The target is a Spo0B domain-containing protein from Sporosarcina: MKKSELTVRDAMKFARHDFLNELQLILMHMDLNNVPEARRKLLDATERMRIDSQISGLDMPVLETWLLTFDWNYIAFSKVLKTSIVPRKSDRKADDQAIVEVLDDICQQLVNGADPYADCVVNILVTTTGDEWEVSLSLPGQTAPIVWNDVYEKDWTAKLSVDNEYWTFTFRGQ

The starting design is an 80-residue minibinder: DIFAALFEALALFFPFADDDDEERFLDIFRRIVEYFIENTDDPDDVYAFLDNAAATFPDDDDIQEILRELRRQYDASRSR

This is the structural model for those sequences.
């Protein structure tokens, strides 16, 4: 099945099933009197569910699906995803299909240039402020060369900022 | 304190769940409450836990019935 045919609904169904599976494993650890491991797994699963729930409130379905399925598409990376999303009833103007195509281009260039023995950690921060949304994709240290030109679309932008520690691609819009 | 974290997780999940999740959610909820009852010596702590659980999910008839059933079972176990 092509991954582009998955919907937010399908991705969220998998996330809910994974969460319930984790709770059942946590109960097993408690039955075996392994409370520290149970607590660790519980905190991890709860944070994952909180993030997935917040993403579903972004109201950008193609981008939401991309965020929720990142680990399936880019297994070579370690993802650190953080969110601060206030769900709102709003008409999002940005073309999230176009945004995802740019995100995929960045990630494909990273895969093609990656040292297979180096861990590549991708930090993703998704926030909303008022009517605005922002997705920051940060890559620590020196990364493989990426061919990049900033994007200026009517309803959204994507800009690269580089410092000594990070390359940060910031997607922003309404 | 692990039980408080478990209830926080269930409360976070509850509004996110859909009809397909309900049976599994209720089964897991029952098992968490049963585990608490089996591993708690002080009856006052058991009743406080059951009251807190009922207050956490006040509008779910299935959860309320599970808690009433487990309370009846606990009361019966204490009278022996």
């Amino acid at each position: 099945m092509k991954k582009s045919e998955l919907t937010v609904r399908d991705a969220m169904k998998f996330a809910r099933h994974d969460f319930l599976n984790e709770l059942q494993l946590i109960l097993m650890h408690m039955d075996l009197n392994n409370v520290p491991e149970a607590r660790r797994k519980l905190l991890d699963a709860t944070e994952r569910m909180r993030i997935d729930s917040q993403i579903s409130g972004l109201d950008m379905p193609v981008l939401e699906t991309w965020l929720l399925t990142f680990d399936w598409n880019y297994i070579a990376f370690s993802k650190v995803l953080k969110t601060s999303i206030v769900p709102r009833k709003s008409d999002r103007k940005a073309d999230d299909q176009a945004i995802v195509e740019v995100l995929d281009d960045i990630c494909q260039q990273l895969v093609n240039g990656a040292d297979p023995y180096a861990d590549c950690v991708v930090n993703i921060l998704v926030t909303t402020t008022g009517d605005e949304w922002e997705v920051s994709l940060s890559l620590p240290g020196q990364t493989a060369p990426i061919v990049w030109n900033d994007v200026y679309e009517k309803d959204w932008t994507a800009k690269l900022s580089v410092d000594n520690e990070y390359w940060t691609f910031t997607f922003r819009g309404q | 304190d692990i039980f408080a974290a478990l209830f926080e997780a269930l409360a976070l999940f509850f509004p996110f769940a859909d009809d397909d999740d309900e049976e599994r959610f209720l089964d897991i909820f029952r098992r968490i409450v049963e585990y608490f009852i089996e591993n708690t010596d002080d009856p006052d702590d058991v009743y406080a836990f059951l009251d807190n659980a009922a207050a956490t999910f006040p509008d779910d008839d299935d959860i309320q019935e599970i808690l009433r059933e487990l309370r009846r079972q606990y009361d019966a176990s204490r009278s022996r």

The site is a helical surface where the target's Phe19, Leu20, Leu23, Leu27, Met30, Leu42 and Met49 lie among polar residues such as Arg16, Asn21 and Gln24. The binder meets it with its first two helices and the loop between them. All structures and binding effects here are computed estimates that only experiments could confirm.

Once leucine 6 to valine is adopted, the binder is predicted to bind far more loosely. Leu6, in the first helix, rests on the target's Met30 and Leu42, and the mutant has no reliable pose. The shorter valine probably cannot reach them as well.

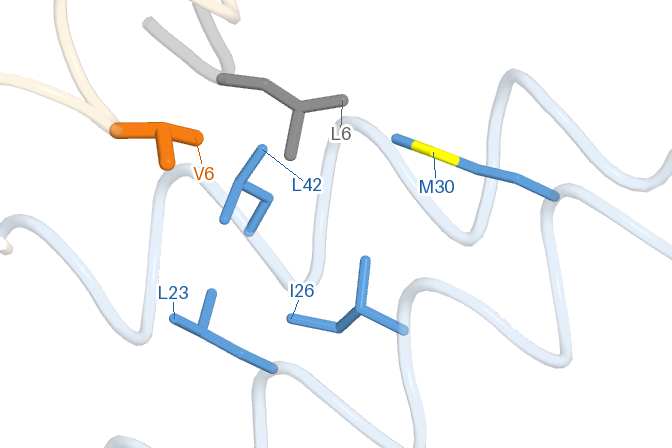
Leucine 6 to valine near target Met30 and Leu42, with the old side chain gray, the new one orange and target residues blue. In every panel, a dashed line is a polar contact in that particular model; some don't hold up in repeat predictions, and the text doesn't count them.

After leucine 12 to methionine, the binder is expected to bind more loosely. Leu12 lies against the target's Met49 and Arg50, while the mutant cannot be placed with confidence. Both side chains are nonpolar, so leucine's branched shape may be what matters.

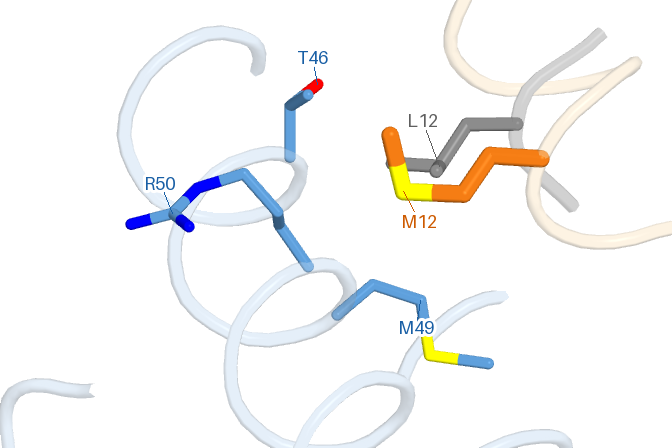
Leucine 12 to methionine near target Thr46, Met49 and Arg50.

With phenylalanine 16 to methionine, the binder is expected to hold the target more firmly. The ring, late in the first helix, touches the target's Ser53. Methionine keeps that contact, reaches Met49 and gains a backbone hydrogen bond with target Arg16, although a few contacts elsewhere drop away. A flexible chain seems to fit better here, and this mutant becomes the current lead.

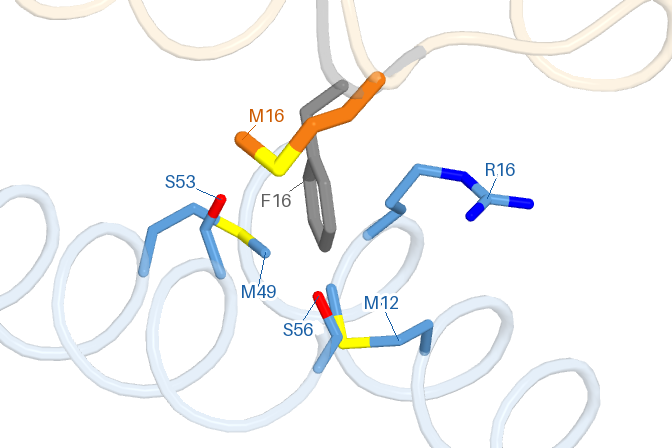
Phenylalanine 16 to methionine near target Arg16, Met49 and Ser53.

Benchmarked against the current lead, the alanine 9 to glutamine mutant ranks far lower for predicted binding. Ala9, in the first helix, only grazes the target's Phe19, Leu42 and Thr46. No dependable pose emerges with glutamine, suggesting little room for a larger side chain.

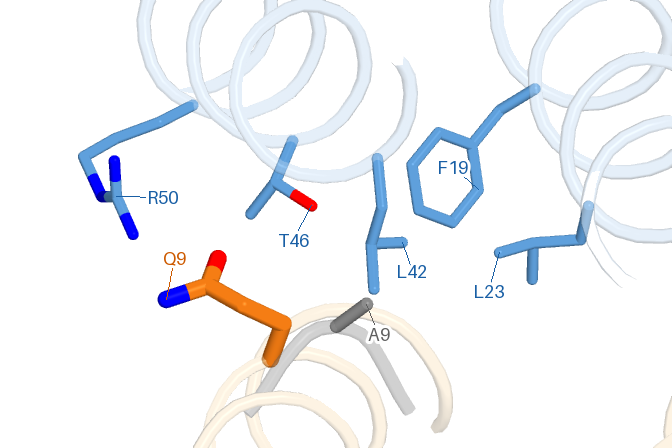
Alanine 9 to glutamine, overlaid on the earlier design's pose, near target Phe19, Leu42 and Thr46.

When leucine 6 to phenylalanine, alanine 9 to leucine and aspartate 18 to isoleucine are applied together, modelled binding weakens sharply. The pose becomes uncertain. Two swaps add bulk facing the target's Leu42, and the third removes the loop's salt bridge to target Arg16, so none can be blamed alone.

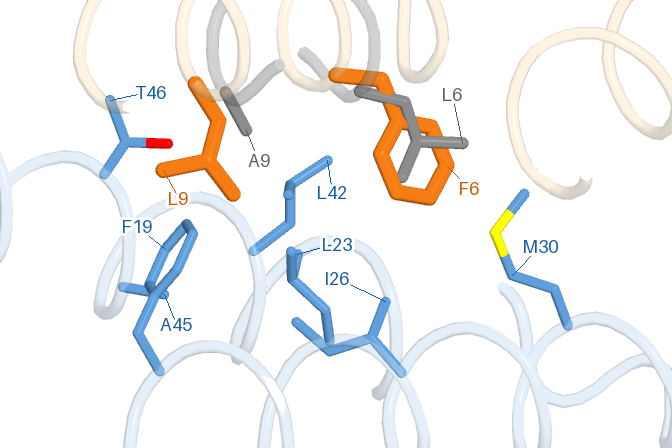
Leucine 6 to phenylalanine and alanine 9 to leucine near target Phe19, Met30, Leu42 and Thr46.

Once aspartate 18 to tyrosine is introduced, the binder is predicted to bind much more loosely. The mutant finds no convincing pose. Uncharged tyrosine cannot replace the salt bridge to the target's Arg16, a plausible reason for the loss.

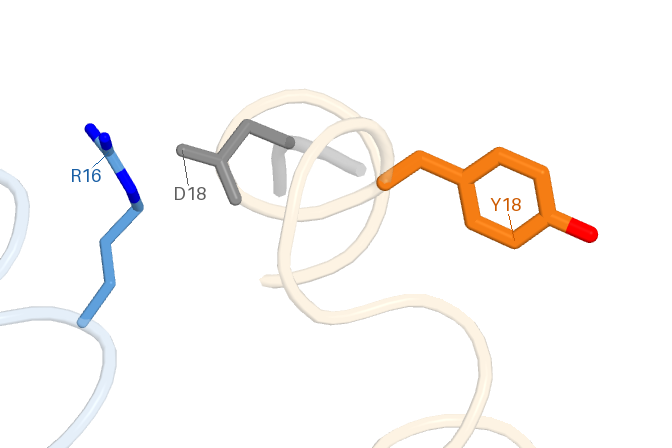
Aspartate 18 to tyrosine near target Arg16.

After phenylalanine 13 to leucine, the binder is predicted to bind far more loosely. Both side chains, in the first helix, touch the target's Arg16, Phe19 and Leu20. Meanwhile the binder's Ala9 settles against Phe19 and its Leu12 leaves Thr46. These small shifts do not explain so large a drop, though the broad ring may cover the patch better.

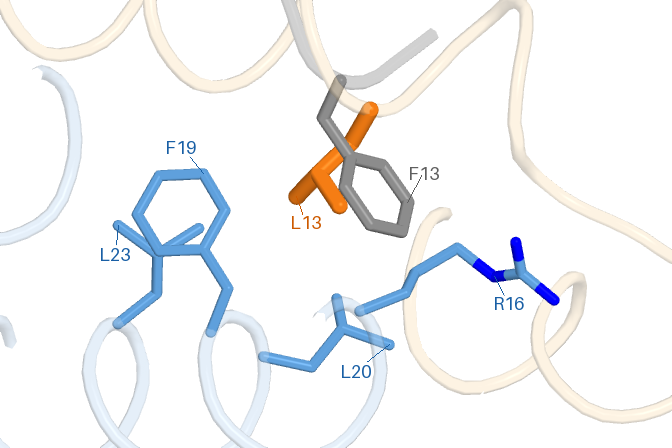
Phenylalanine 13 to leucine near target Arg16, Phe19 and Leu20.

With isoleucine 2 to lysine, the binder is expected to hold the target much less firmly. Ile2 nestles among the target's Met30, Val35, Ala38 and Arg39, whereas the mutant has no trustworthy pose. A positive charge probably suits neither the nonpolar neighbors nor the arginine.

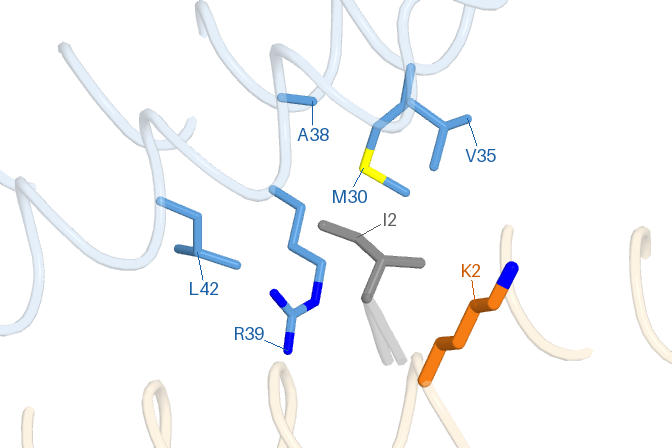
Isoleucine 2 to lysine, overlaid on the earlier design's pose, near target Met30, Val35, Ala38 and Arg39.

Set against the current lead, the aspartate 18 to glutamate mutant ranks higher for predicted binding. Glutamate preserves the salt bridge to the target's Arg16 and also lies against that residue, presumably thanks to its extra methylene. The swap is carried forward.

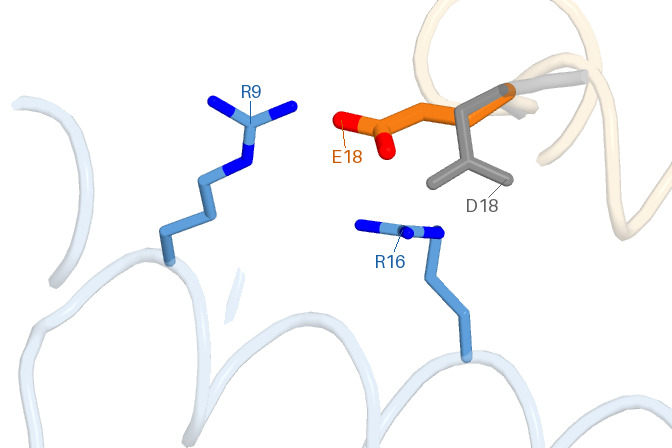
Aspartate 18 to glutamate near target Arg9 and Arg16.

When alanine 5 to leucine, aspartate 20 to glutamate and arginine 24 to glutamine are applied together, binding should strengthen in the model. In the first helix, Leu5 extends alanine's contact with target Leu42 to Arg39 and Leu43. In the second, Glu20 trades a salt bridge with target Lys13 for one with Arg16, while still touching Lys13. The binder's Gln24 keeps arginine's contact with target Leu20 and its hydrogen bonds to target Asn21 and Gln24, and now also rests against the latter. Binder Ile2 loses touch with target Val35. The credit cannot be divided, and all three swaps join the current lead.

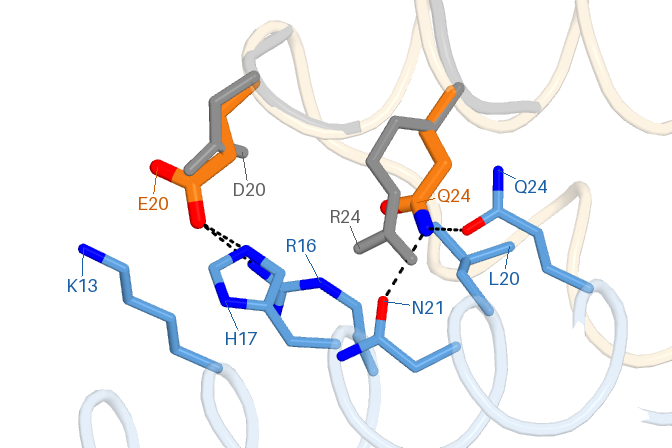
Aspartate 20 to glutamate and arginine 24 to glutamine near target Lys13, Arg16, Leu20, Asn21 and Gln24.

Once tyrosine 35 to histidine is in place, the binder is predicted to bind about as before. Both rings, in the second helix, lean on the target's Met30. Tyrosine hydrogen-bonds to that residue's backbone and histidine to target Asp31, apparently an even exchange. The current lead keeps tyrosine.

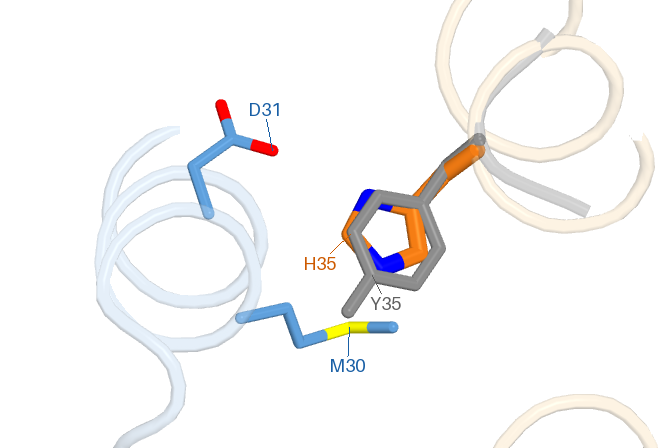
Tyrosine 35 to histidine near target Met30 and Asp31.

After phenylalanine 7 to lysine, tyrosine 35 to histidine and threonine 40 to valine, the binder is expected to bind far more loosely. Its placement is unreliable. Histidine alone is tolerated, so suspicion falls on the other swaps or the combination. Neither Phe7 nor Thr40 steadily touches the target, so the cause may lie in the binder's own fold.

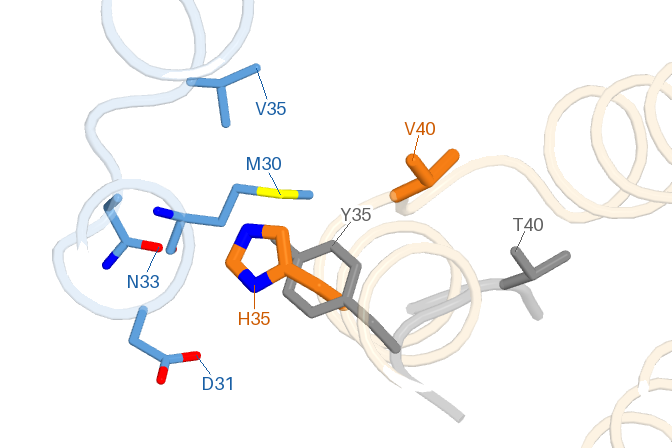
Tyrosine 35 to histidine and threonine 40 to valine near target Met30, Asp31, Asn33 and Val35.

With phenylalanine 3 to valine, alanine 9 to glutamine and tyrosine 35 to methionine, the binder is expected to hold the target far less firmly. Val3 hardly reaches target Met30, which phenylalanine rests on. Met35 touches target Leu27 and Met30 but gives up the hydrogen bond. Gln9 presses on target Leu42 and Thr46, and among other shifts, binder Leu5 leaves Arg39 and Leu43. Glutamine may be wedging the helix away, consistent with its effect alone, but the other swaps could contribute.

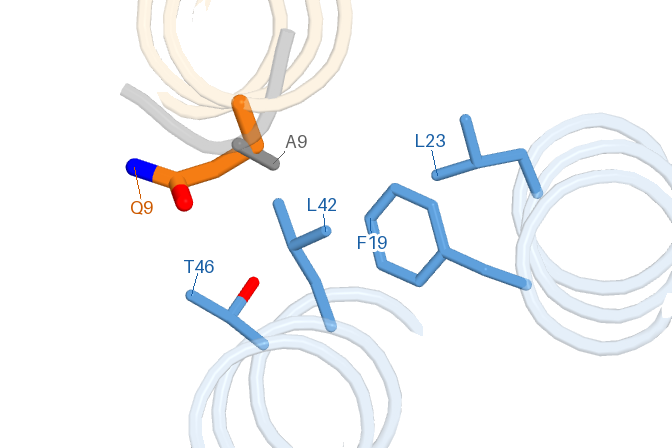
Alanine 9 to glutamine near target Phe19, Leu23, Leu42 and Thr46.

Compared with the current lead, the alanine 9 to valine mutant ranks far lower for predicted binding. Alanine brushes the target's Phe19, Leu23, Leu42 and Thr46, while valine yields no credible pose. Even a modest nonpolar enlargement seems too much, and valine also suits helices less well.

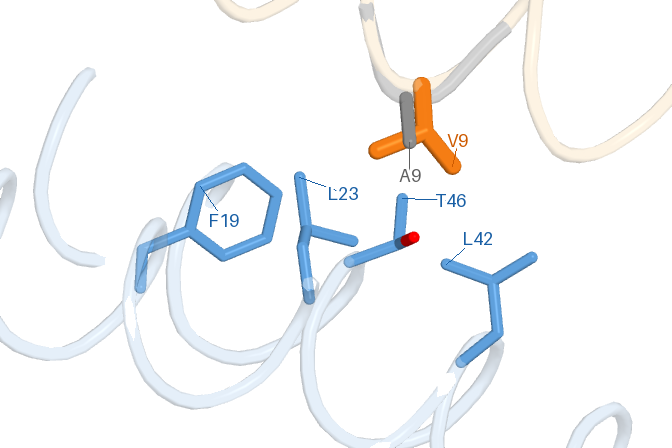
Alanine 9 to valine near target Phe19, Leu23, Leu42 and Thr46.

When isoleucine 63 to valine is applied, modelled binding stays essentially unchanged. Neither side chain, in the fourth helix, makes lasting contact with the target. The current lead keeps isoleucine.

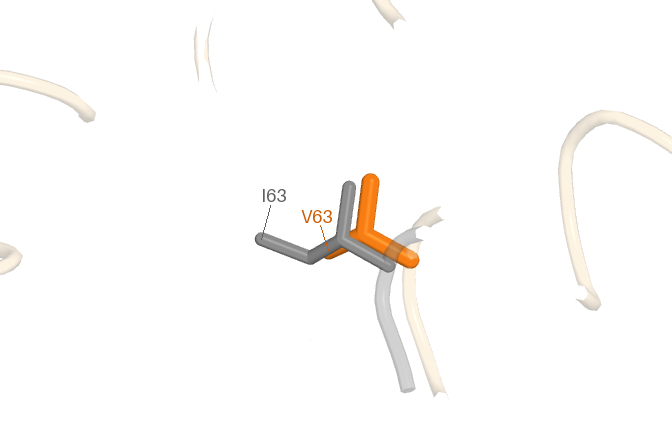
Isoleucine 63 to valine, with no target residue close enough to draw.

The best design carries Leu5, Met16, Glu18, Glu20 and Gln24. It has a confidently modelled interface and is predicted to bind far better than the start: DIFALLFEALALFFPMAEDEDEEQFLDIFRRIVEYFIENTDDPDDVYAFLDNAAATFPDDDDIQEILRELRRQYDASRSR

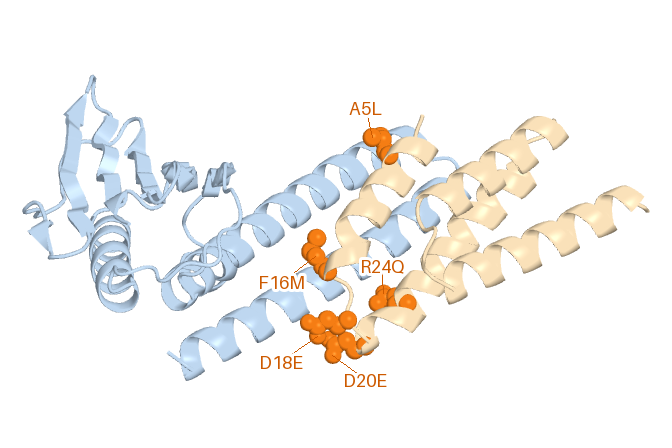
The final complex, with the target pale blue, the binder pale orange and side chains that differ from the start as orange spheres.

Against this target, the predictions favor a closely fitted nonpolar first helix: Ile2 and Leu6 by the target's Met30, Leu12 and flexible Met16 by its Met49, aromatic Phe13 over its Phe19 and Leu20, and small Ala9 in between. They also favor acidic side chains around target Arg16, especially Glu18, while Leu5, Glu20 and Gln24 are supported only as a group. In the second helix, Ile28, Arg31 and Ile32 cover target Leu23 and Leu27 but remain untested, and position 35 accepts either tyrosine or histidine, both rings able to hydrogen-bond. The changes to avoid are enlarging Ala9, shrinking Leu6 or Phe13, putting methionine at position 12 or lysine at position 2, and removing the negative charge at position 18.